Biochemist: This site on a DUF1795 domain-containing protein mixes nonpolar side chains and exposed backbone with charges of both signs. How does a binder accommodate all of them?

The target sequence is MEPPVVPRDRLDGWTLVAEATERPFEAGPVSVTAGTARYERETPPPRPFLFASRLRVSPETGPNPALTRLVESRASEGFRDRLAERDITDLARRDERRIDVDDPDASRATLTVSHGRCEVDGERVSVEALLAVWEAGEYLLAGGAYPSGDDFEATRREVLSLVRGVRPPDDDAVER

The starting minibinder, 64 residues long, is MSSSSARRARDERRERDYQRLLGILYDILVNRAGEYSEEQLRLLRRIYREAARDFVEFLRRRAR

Structural biologist: Every structure and binding outcome here is computed rather than measured. The binder's first helix lies across the target's strand residues F25, E26, A27 and V30 and a target helix bearing A66, R69, L70, S73, R74 and E77. Its second helix meets the target loop at G28 and P29.

Biochemist: What happens with R to E at position 10 together with R to E at position 20?

Structural biologist: Predicted binding is about the same, so the starting design remains the current lead. Binder position 10 has no stable target contact either way. E20 keeps the contact with target L70 and the hydrogen bond to S73, and both it and binder D17 gain salt bridges to target R74. However, the old attraction to target E77 becomes a repulsion, so the effects may cancel.

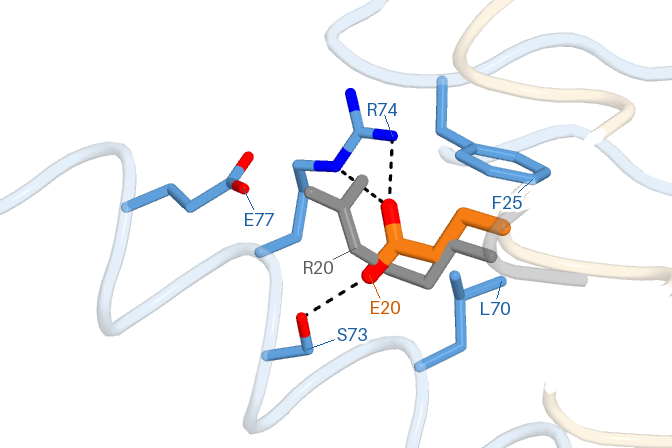
R to E at position 20, with the old side chain gray, the new one orange, and target F25, L70, S73, R74 and E77 blue. Each close-up shows one of several predicted models, with close polar atoms joined by dashes; the discussion ignores those that don't recur across predictions.

Biochemist: And Y to D at position 18?

Structural biologist: That variant is a poorer predicted binder. Binder Y18 rests against target A27 and G28 and hydrogen-bonds to the G28 backbone. Aspartate probably cannot cover that surface, though the variant has no reliable modelled placement to confirm this.

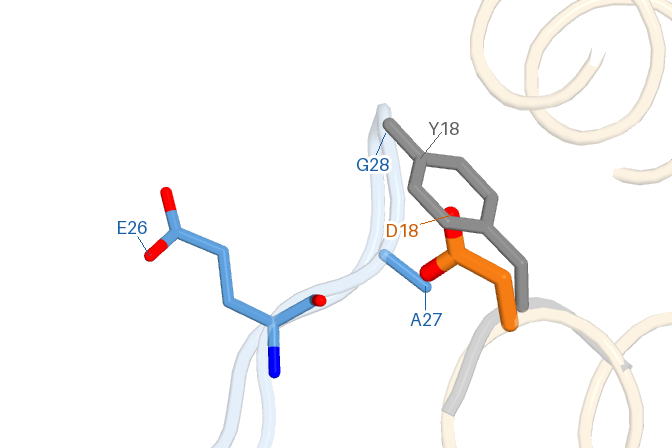
Y to D at position 18, overlaid on the earlier design's pose beside target E26, A27 and G28.

Biochemist: What about Q to Y at position 40?

Structural biologist: It is expected to enhance affinity, and the variant becomes the current lead. Q40, on the binder's second helix, has no lasting target contact. Tyrosine lies against target N64 and P65 and hydrogen-bonds to N64 and the A66 backbone. A ring tipped with a hydroxyl seems to suit this partly polar junction of loop and helix.

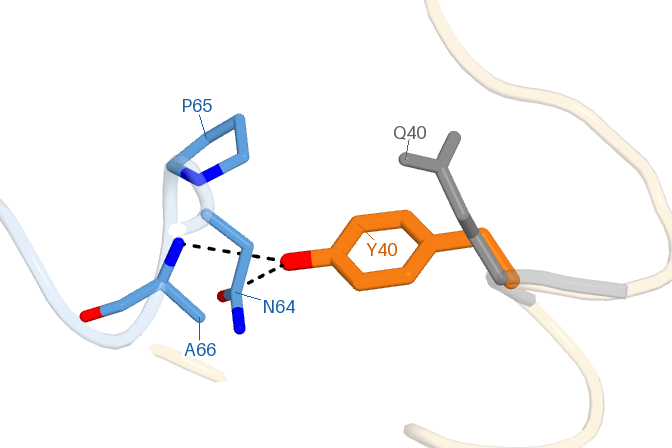
Q to Y at position 40, with target N64, P65 and A66.

Biochemist: Next door, what does E to A at position 39 do?

Structural biologist: It is strongly disfavored by the calculation. Binder E39 has no persistent partner on the target, yet the alanine variant cannot be placed reliably. The contacts do not explain this result.

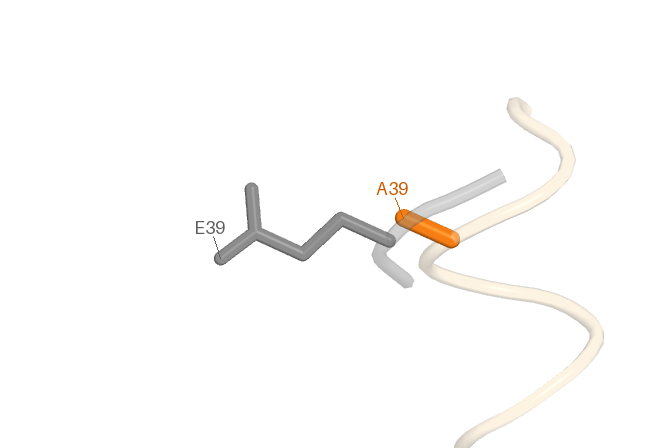
E to A at position 39, with no target residue near enough to draw.

Biochemist: How does D to E at position 17 fare?

Structural biologist: It is expected to reduce affinity sharply. Binder D17 sits against target F25 and hydrogen-bonds to the E26 backbone, whereas glutamate leaves the binding mode uncertain. The charge is unchanged, so the extra methylene may spoil the reach of that hydrogen bond.

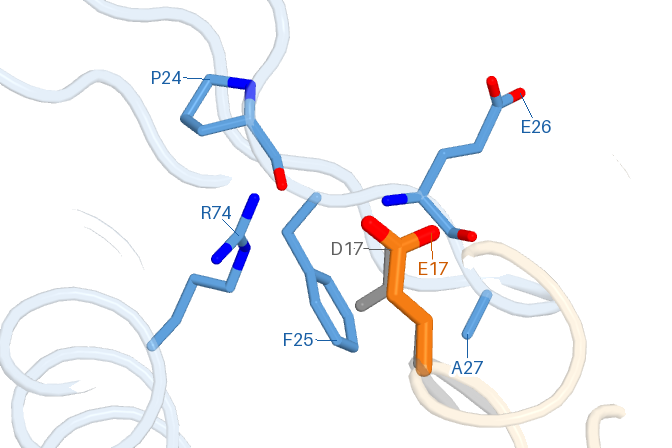
D to E at position 17, among target P24, F25, E26, A27 and R74.

Biochemist: What about R to L at position 20?

Structural biologist: This is a far better predicted binder and becomes the current lead, with Y40 retained. Arginine contacts target L70, S73 and R74, with a hydrogen bond to S73 and a salt bridge to E77. Leucine gives up those polar bonds and simply nestles against L70 and S73. It plausibly covers L70 without the cost of stripping water from a charge or holding one near R74. Binder R14 also gains a hydrogen bond to the target's E26 backbone.

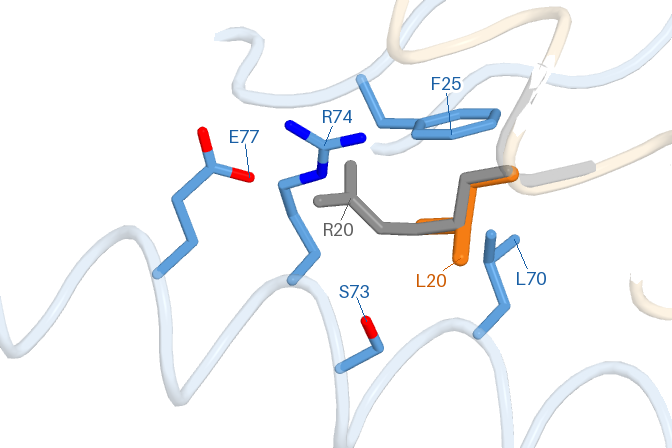
R to L at position 20, facing target F25, L70, S73, R74 and E77.

Biochemist: And D to A at position 17?

Structural biologist: The variant is expected to be a much weaker binder. In the current lead, D17 has a salt bridge to target R74 besides its contacts with F25 and the E26 backbone. The alanine variant yields no trustworthy complex. With the glutamate result, this suggests that both length and polar chemistry matter here.

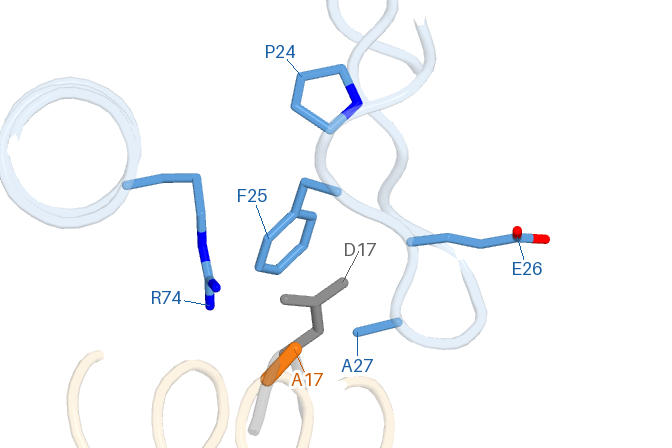
D to A at position 17, overlaid on the earlier design's pose near target P24, F25, E26, A27 and R74.

Biochemist: What comes of E to R at position 50?

Structural biologist: Predicted affinity is essentially unchanged, and E50 stays. Either side chain leans on target P29, probably through its methylene groups, which would make the charge secondary. The hydrogen bond from binder R14 to target E26 disappears without evident cost.

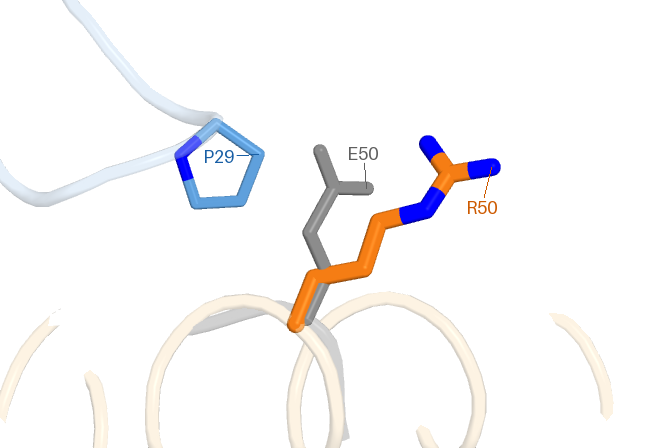
E to R at position 50, beside target P29.

Biochemist: How about L to F at position 21?

Structural biologist: The calculation strongly disfavors it. Binder L21 fits against target A27 and V30, and with phenylalanine no dependable arrangement emerges. Both are nonpolar, so the ring may be too bulky or the wrong shape for this space.

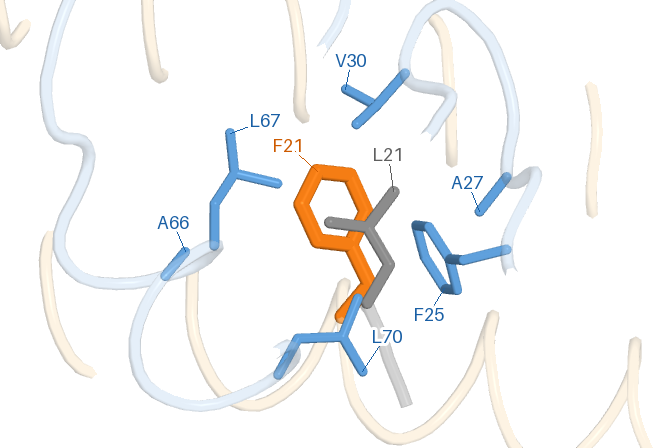
L to F at position 21, among target F25, A27, V30, A66, L67 and L70.

Biochemist: What if I to L at position 24 comes with Y to V at position 36?

Structural biologist: Together they give a far poorer predicted binder. Binder I24 contacts target A66, R69 and L70, while Y36, in the binder's loop, covers target P65. The variant's placement is uncertain. Altered branching or the loss of the ring could be responsible, and the pair does not separate them.

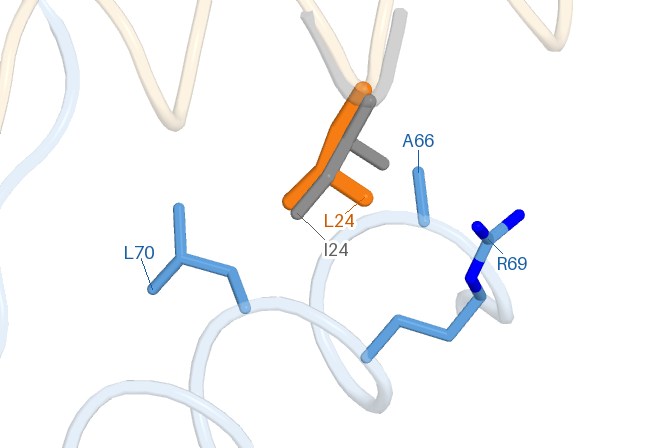
I to L at position 24, with target A66, R69 and L70.

Biochemist: What does Y to F at position 18 do?

Structural biologist: It is expected to reduce affinity. The ring still lies against target A27 and G28, but without the hydroxyl the hydrogen bond to the G28 backbone is gone, a likely reason for the decline. Binder R14 also loses its bond to the target's E26 backbone.

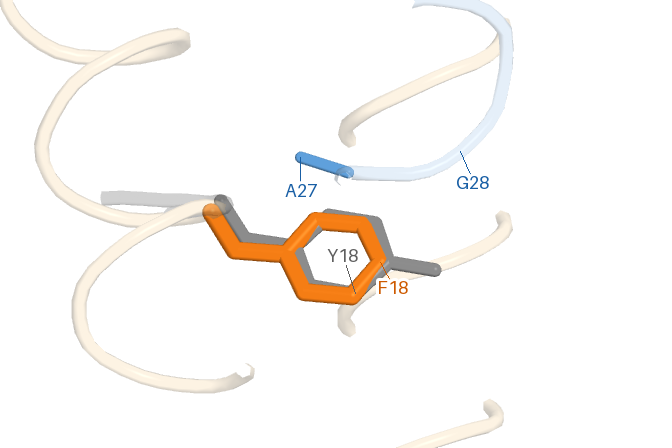
Y to F at position 18, beside target A27 and G28.

Biochemist: And I to Y at position 24?

Structural biologist: That variant is expected to be a far weaker binder. Isoleucine sits against A66, R69 and L70 on the target helix, whereas the tyrosine variant has no well-defined position on the target. A large ring may crowd the two helices apart.

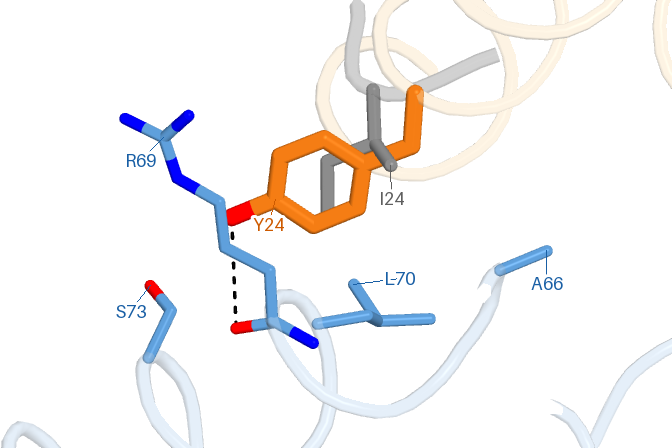
I to Y at position 24, facing target A66, R69, L70 and S73.

Biochemist: What about L to Q at position 20?

Structural biologist: It is heavily disfavored by the calculation. Leucine lies against target L70 and S73, while glutamine keeps the L70 contact and hydrogen-bonds to S73 and R74. Those bonds may not repay the cost of taking an amide out of water, which fits leucine also outperforming the charged residues here.

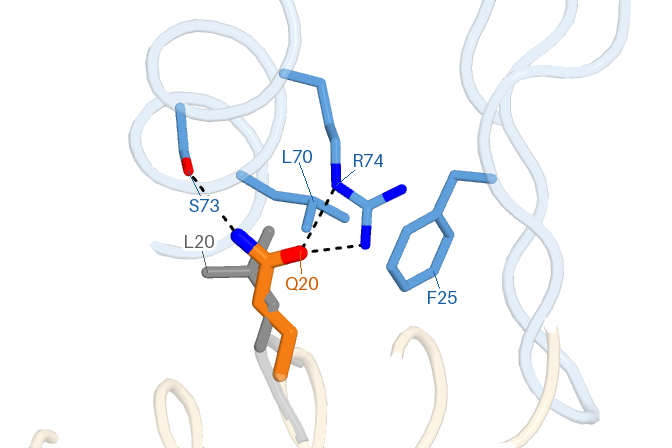
L to Q at position 20, with target F25, L70, S73 and R74.

Biochemist: How does Y to F at position 18 fare alongside R to E at position 32?

Structural biologist: The pair is favored by the calculation, and both substitutions enter the current lead. Binder R32 holds a positive charge near target R69, whereas E32 forms a salt bridge with it, and binder I28 now contacts R69 too. F18 still covers target A27 and G28, but the G28 hydrogen bond is again lost, as is the one from binder R14 to target E26. Since F18 alone is disfavored in the same background, the gain appears to come from E32.

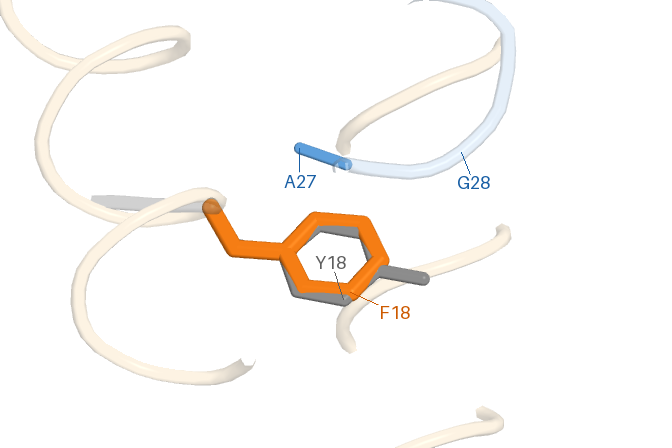
Y to F at position 18 in the paired variant, with target A27 and G28.

Biochemist: What about A to S at position 52?

Structural biologist: Expected affinity stays about level, so A52 is kept. Neither residue makes a sustained contact with the target from this spot on the binder's second helix.

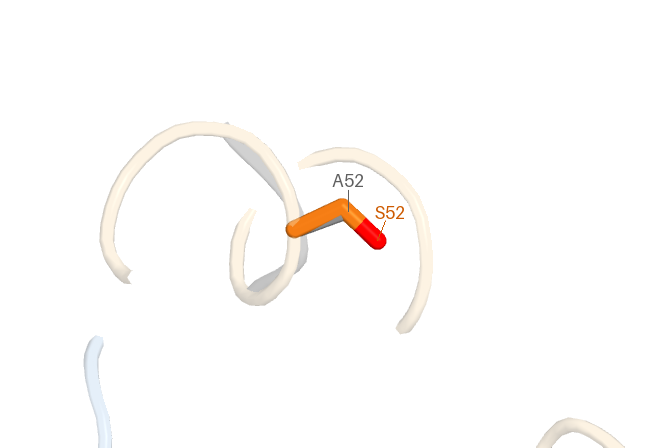
A to S at position 52, with no target residue close enough to show.

Biochemist: In the current lead, what does L to Q at position 20 give?

Structural biologist: A poorer predicted binder, so leucine stays. In place of leucine's contacts with target L70 and S73, glutamine touches L70 and R74 and hydrogen-bonds to S73 and R74. Binder L43 also gains contact with target T61. The loss is smaller than before, but again suggests a nonpolar preference at position 20.

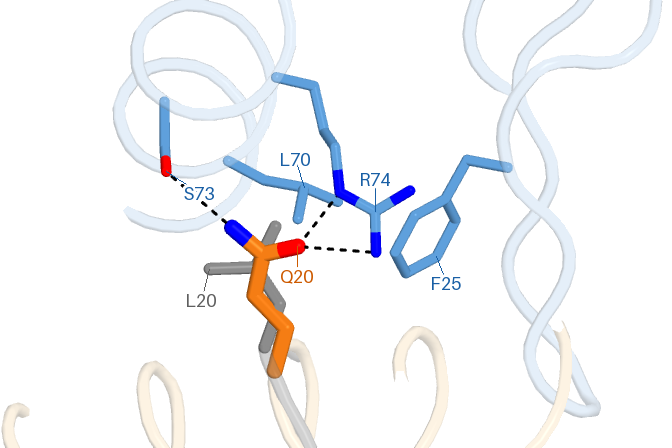
L to Q at position 20, near target F25, L70, S73 and R74.

Biochemist: And L to F at position 43?

Structural biologist: The calculation shows no clear preference, and L43 remains. Leucine only grazes target T61, while phenylalanine rests against it. Added contact with this small polar residue apparently contributes little.

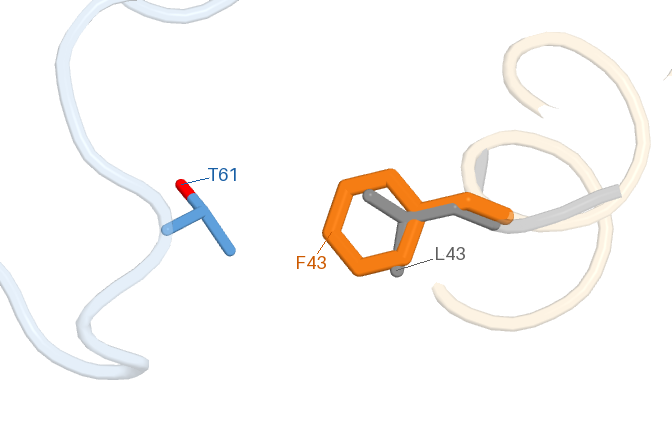
L to F at position 43, beside target T61.

Biochemist: Which design is best overall?

Structural biologist: The current lead, carrying F18, L20, E32 and Y40. It is a far better predicted binder than the starting design, and its interface is modelled with confidence.

Its sequence is MSSSSARRARDERRERDFQLLLGILYDILVNEAGEYSEEYLRLLRRIYREAARDFVEFLRRRAR

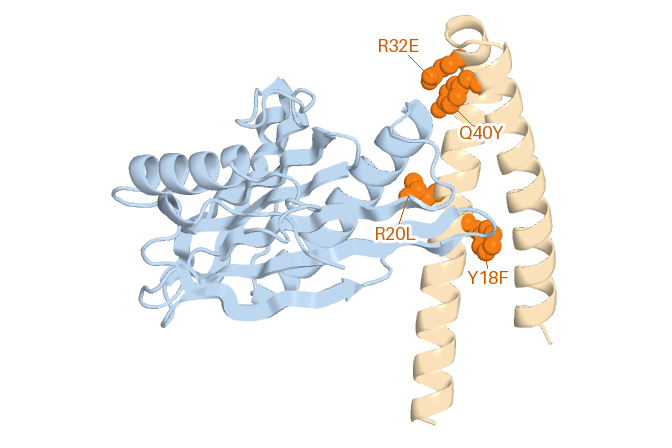
The whole final complex, with the target pale blue, the binder pale orange, and side chains that differ from the start as orange spheres.

Biochemist: So what does this target want from a binder?

Structural biologist: The predictions favor an aliphatic core on the binder's first helix, with L20 against target L70 and S73, L21 against A27 and V30, and I24 against A66, R69 and L70. Beside it, they favor the short acidic D17 at the target's E26 backbone and an aromatic residue at binder position 18. Tyrosine is preferred there in the direct comparison, although the current lead carries phenylalanine.

Farther along, they favor an acidic residue at binder position 32, joining binder D27 in pairing with target R69, and tyrosine at position 40, reaching target N64, P65 and A66. Binder positions 43, 50 and 52 tolerate the substitutions tried.

They argue against aromatic rings at binder positions 21 and 24, polar or charged residues at 20, aspartate at 18, and lengthening or trimming D17. They also disfavor leucine at 24 combined with valine at 36, and alanine in place of E39, even though that glutamate shows no stable contact with the target.